The target was a resolvase/invertase-type recombinase catalytic domain-containing protein from Bosea.

Target sequence: MTVYQVKAFTRTSKENKRAASAAEALRLFREMQTGSGVTSCAVFQKGVLVSQSELERAANREQNLRA

Starting minibinder sequence: SNLSREERRELERLIKRMSRGRPFPEEAKKSEELKRTWRRVVENPTEETLEELARTVIKYMPPEFREEFEKLSRRARIEAVRLLSFILDDFFS

In silico complex, binder last:
């Protein structure tokens, strides 16, 4: 089930990537933030904006459950 | 972008609230002006197209969100509109 969408603007385009987990979404978010020419980046879950701190907490919960 | 930490928090709080609620009324789906300005951002996301969309979304934004949106600095409003365009993708889909 697709859980997160990671969206970004560059100077000339909009990008949207899907992530099945908070950990994947966080990785993509950080990766896009460091990309050349990226002017903004955001994560949505079920259409609702998710802050980086919320995403970090969700990723930690995912990691703990796998133990 | 060049936004202060507080400016970013303000715009993100606003966009999160809008994304949770009903950011635009049903009559906005019929607005050719809103569709046109949104489509121009999708095709060519420049400051110019984003400013045009900013002026248009204000017309359809519920009063409580409009008041907060208008208090944002110009730079923060442009960033907020970038995020709103993602919401409009779903709204028009």
């Amino acid at each position: 089930m697709t859980v997160y969408q990671v969206k970004a603007f560059t100077r000339t385009s909009k990008e949207n990537k899907r992530a099945a987990s908070a950990a994947e979404a966080l990785r993509l978010f950080r990766e896009m933030q460091t990309g050349s020419g990226v002017t903004s980046c955001a994560v949505f879950q079920k259409g609702v904006l998710v802050s980086q701190s919320e995403l970090e907490r969700a990723a930690n919960r995912e990691q703990n459950l796998r133990a | 972008s060049n936004l202060s930490r507080e400016e970013r928090r303000e715009l993100e709080r606003l966009i999160k609230r809008m994304s949770r609620g009903r950011p635009f009324p049903e009559e906005a789906k019929k607005s050719e002006e809103l569709k046109r300005t949104w489509r121009r951002v999708v095709e060519n996301p420049t400051e110019e197209t984003l400013e045009e969309l900013a002026r248009t979304v204000i017309k359809y934004m519920p009063p409580e969100f409009r008041e907060e949106f208008e208090k944002l600095s110009r730079r923060a409003r442009i960033e907020a509109v970038r995020l709103l365009s993602f919401i409009l993708d779903d709204f028009f889909s």

All structures and binding outcomes described here were predicted computationally rather than measured.

In the first step, F86E was a predicted loss for binding. F86, in binder helix 6, had rested against target strand residues K7, A8, F9, K14 and F44. Glutamate formed salt bridges with both lysines but lost A8, while binder D89 lost its bridge to K14, and binder V41 and P45 left F9. The new charge pairs apparently did not compensate for the aromatic ring, and F86 was retained.

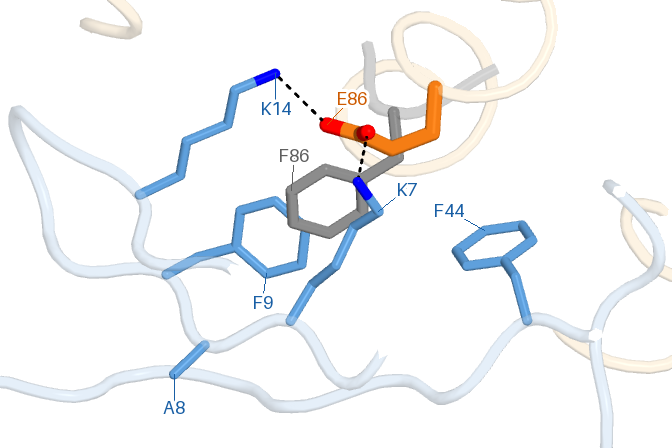
F86E with target K7, A8, F9, K14 and F44, showing the old side chain in gray, the new one in orange and target residues in blue. Throughout, dashed lines are the polar contacts of just the one model drawn; the discussion ignores those that don't recur across predictions.

R20F appeared to impair predicted binding severely. R20, in binder helix 1, had lain against target loop residue V48. The phenylalanine variant could not be placed reliably on the target, so its contacts offered no explanation, and it was discarded.

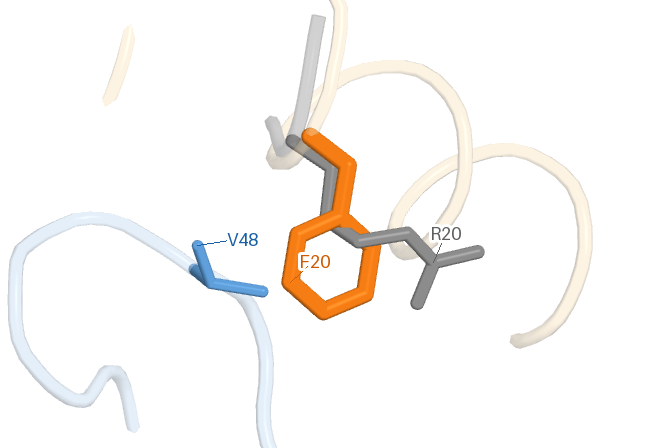
R20F beside target V48, with the variant superimposed on the parent's pose.

I15V yielded a binder predicted to grip the target more firmly than the parent sequence did. Both side chains touched target L49 from helix 1, but the pose shifted. Binder K16, V42 and P45 gained contacts with target V48, F9 and T39, respectively, while binder E12 and K16 stopped packing against L49 and binder V41 left F9. The smaller side chain may have let the binder settle more favorably. The replacement was carried forward.

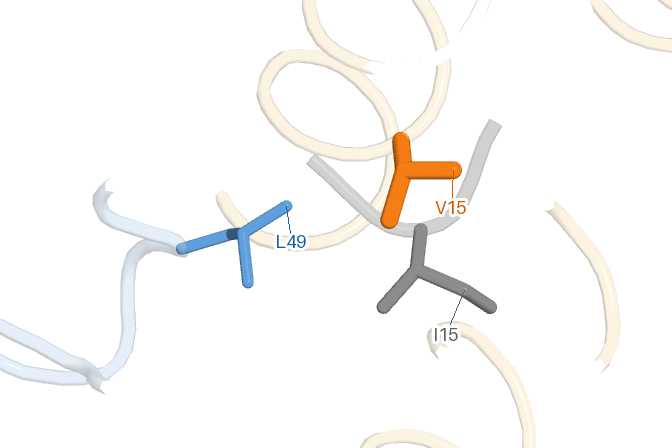
I15V beside target L49.

L53M was a computed gain for binding. Neither leucine nor the more flexible methionine made a lasting target contact from this helix 4 position. Elsewhere, binder K16 regained packing against target L49, and binder S85 met target F9 as binder V42 left it. The benefit was presumably indirect, and M53 joined the parent sequence.

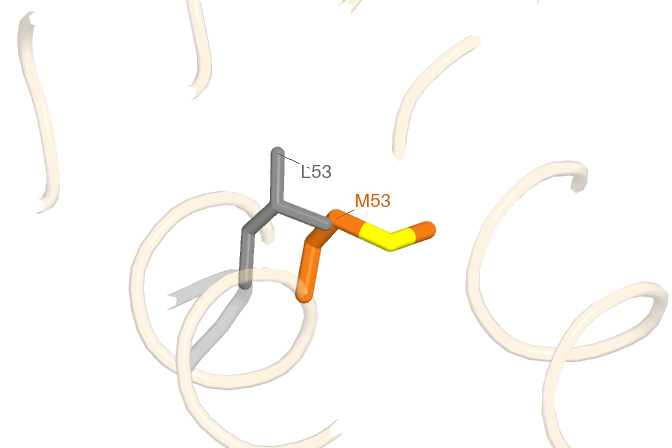
L53M, with no target residue near enough to be drawn.

D89H appeared to weaken modelled binding greatly. D89, in binder helix 6, had touched target F9 and formed a salt bridge with target K14. Histidine instead met target K7, F9 and F44 in a different pose, suggesting that the negative charge had helped to orient the binder. D89 was kept.

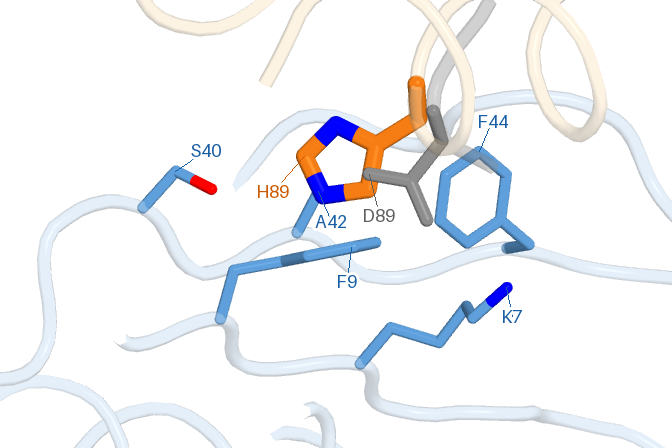
D89H with target K7, F9, S40, A42 and F44, the parent binder being superimposed on the new pose.

D89K gave a binder expected to hold the target far less firmly than the parent sequence. No dependable pose emerged, and the replacement was dropped. Like histidine, lysine removed the carboxylate that paired with target K14, and its positive charge may also have repelled that residue.

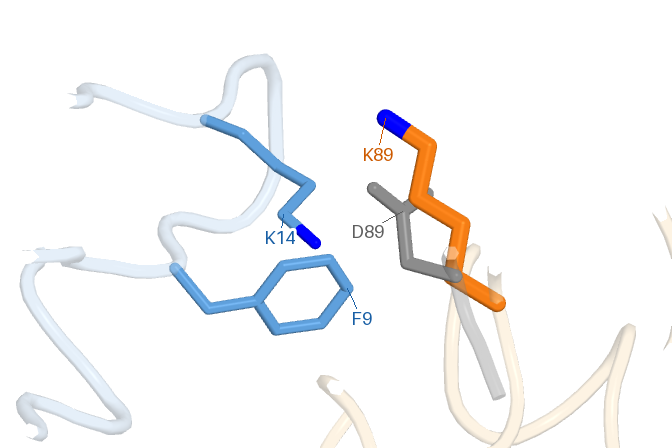
D89K with target F9 and K14.

F86I was a large predicted loss for binding. In the parent, the ring spanned target K7, A8, F9, S40, C41, A42 and F44, and isoleucine kept all but A8. Binder V42 and I87 gained target F9 and F44, respectively, while binder K16 and S85 lost their packing against L49 and F9. A branched side chain probably covered these strands less well than a flat ring, and it was not adopted.

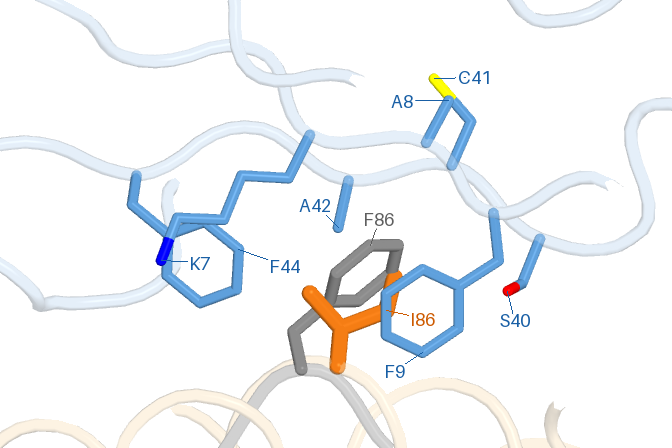
F86I with target K7, A8, F9, S40, C41, A42 and F44.

I78L appeared to improve computed binding. This helix 6 position had no persistent target contact before or after. However, binder V42 returned to target F9 and formed a backbone hydrogen bond with target T39, and binder R82 met target S40. Packing of binder K16 against L49 and of binder S85 against F9 was lost. The altered branching may have adjusted how the helices met the strands. L78 was carried forward.

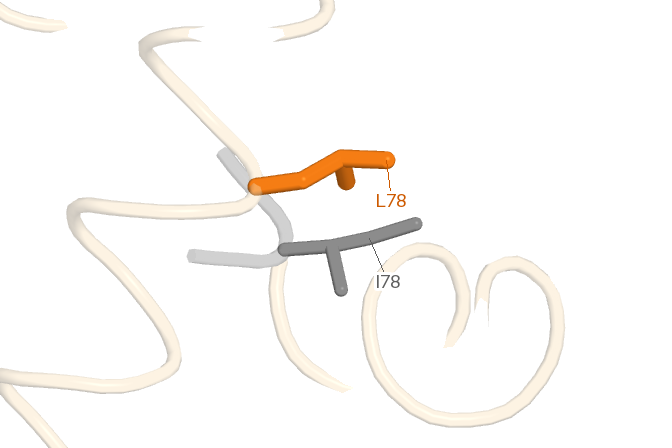
I78L, with no target residue near enough to be drawn.

R82P produced a binder with a much weaker predicted grip than the parent sequence. Proline kept arginine's contact with target S40 and added F9, but the hydrogen bonds from binder K16 to target L49 and from binder V42 to target T39 disappeared, as did binder P45's contact with T39. Lacking a backbone amide hydrogen, proline plausibly distorted helix 6. R82 stayed.

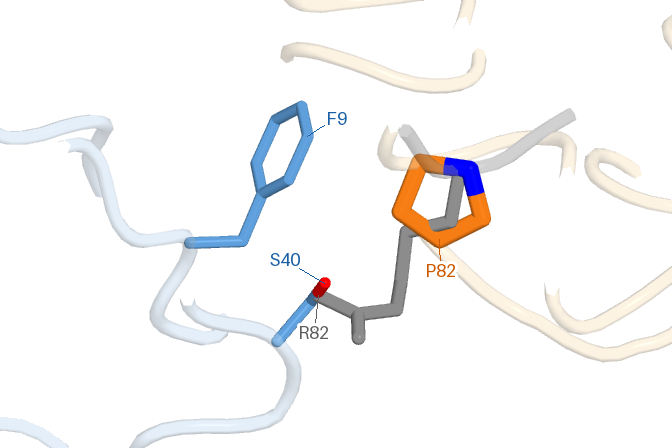
R82P with target F9 and S40, the parent binder being superimposed on the new pose.

R20K was roughly binding-neutral in the predictions. Lysine leaned on target V48 as arginine had, suggesting that either long, positively charged side chain suited a position where phenylalanine had not. The parent sequence was unchanged.

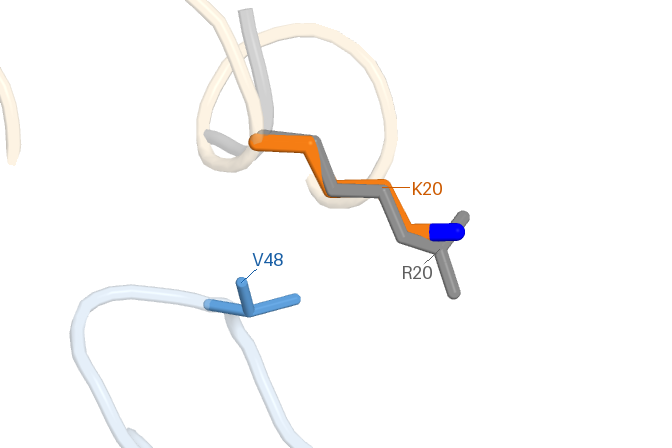
R20K beside target V48.

F86V appeared to impair modelled binding sharply. Valine still reached target K7, F9, A42 and F44 but lost A8, S40 and C41. It was probably too small to fill the ring's place, despite a new contact between binder I87 and target F44, and was set aside.

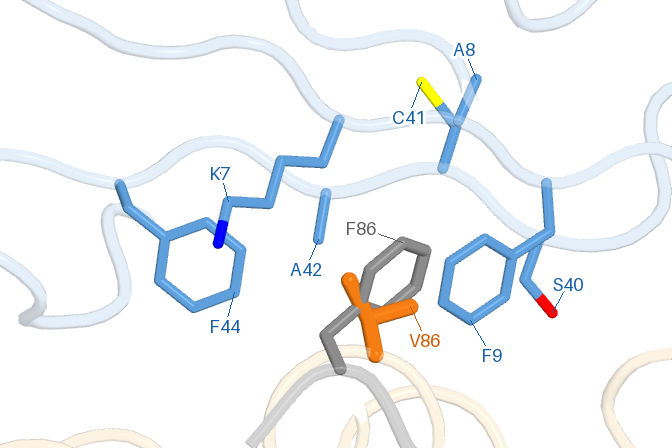
F86V with target K7, A8, F9, S40, C41, A42 and F44.

F86I, now in the L78 background, yielded a binder predicted to grip less firmly than the parent sequence. Isoleucine again lost target A8, and binder I87 again gained target F44. The contacts did not explain why the penalty was milder than in the earlier step. F86 remained.

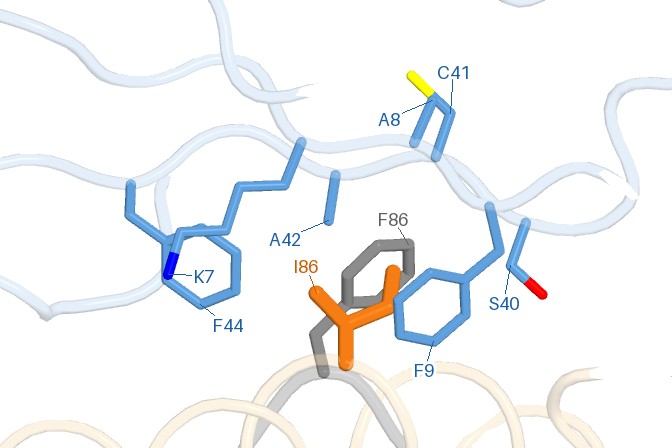
F86I in the L78 background, with target K7, A8, F9, S40, C41, A42 and F44.

K16N was a computed loss for binding. From binder helix 1, K16 had touched target V48, hydrogen-bonded to the backbone of target L49 and formed a salt bridge with target E54. Asparagine preserved only the hydrogen bond, presumably because it lacked lysine's reach and charge, and was not kept.

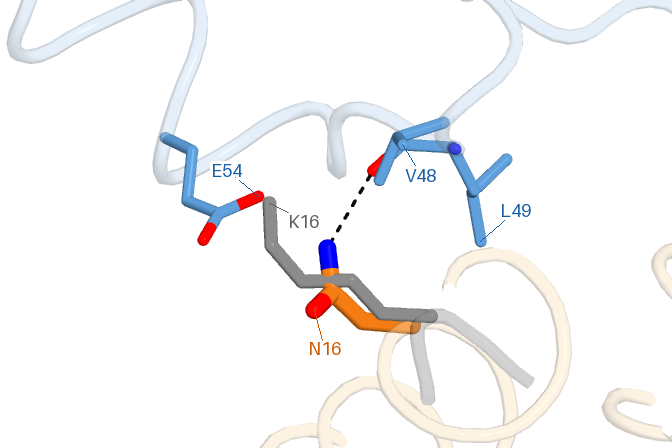
K16N with target V48, L49 and E54.

V15Y appeared to reduce predicted binding. Tyrosine maintained the contact with target L49 and extended to F44, and binder E43 met target R11. However, binder K16 and S19 lost their hydrogen bonds to the L49 backbone, and S19 left target V48. The bulky ring may have held helix 1 away from this loop. V15 was retained.

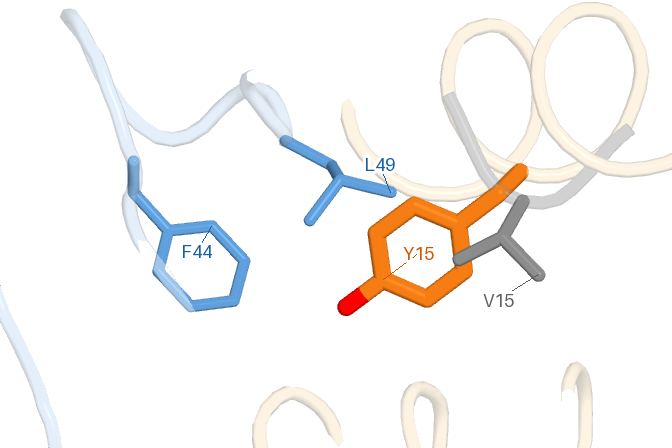
V15Y with target F44 and L49.

K16G gave a binder expected to hold the target far more loosely than the parent sequence. Glycine only grazed target L49, giving up the V48 contact, the E54 salt bridge and the hydrogen bond that asparagine had preserved. It may also have destabilized helix 1, and it was discarded.

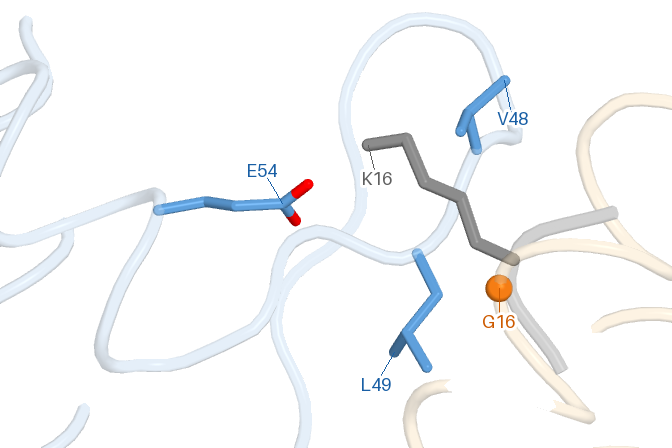
K16G with target V48, L49 and E54.

F86H was a large modelled loss for binding. The variant had no reliable placement, so its contacts could not be compared with those of phenylalanine. Histidine's ring may have been too small and polar for the patch around target F9 and F44, and the parent sequence stood.

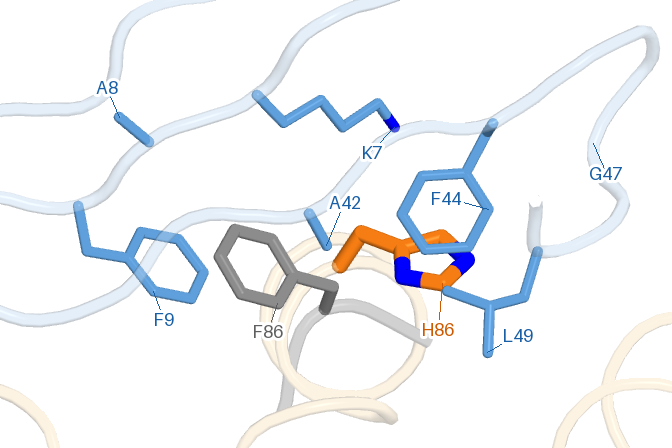
F86H superimposed on the parent's pose, with target K7, A8, F9, A42, F44, G47 and L49.

The best design overall carried I15V/L53M/I78L. It was predicted to bind far better than the starting design, through a confidently modelled interface.

Final sequence: SNLSREERRELERLVKRMSRGRPFPEEAKKSEELKRTWRRVVENPTEETLEEMARTVIKYMPPEFREEFEKLSRRARLEAVRLLSFILDDFFS

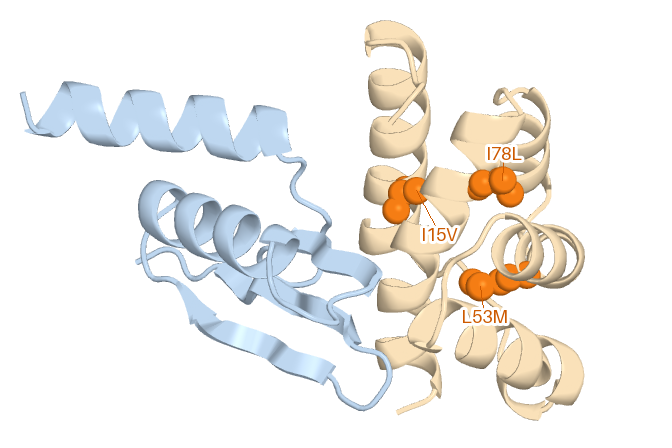
The final complex, with the target in pale blue, the binder in pale orange and the I15V/L53M/I78L side chains as orange spheres.

Taken together, the predictions favored a binder that engaged both the target's strands and its V48–L49 loop. On the strands, they favored phenylalanine at binder position 86 over every acidic, aliphatic or polar alternative tried, and an acidic side chain at 89 to pair with target K14. Binder V42 and P45 against target T39, binder D90 against target K7 and binder R82 against target S40 extended this surface.

At the loop, they favored a small hydrophobic side chain at binder position 15, lysine at 16 to reach target E54, and arginine or lysine at 20, with binder K16 and S19 hydrogen-bonded to the L49 backbone. Binder M53 and L78 were preferred despite making no stable target contact. The predictions argued against bulk at 15, short side chains at 16, phenylalanine at 20, proline at 82 and loss of the negative charge at 89, even where a replacement added new contacts.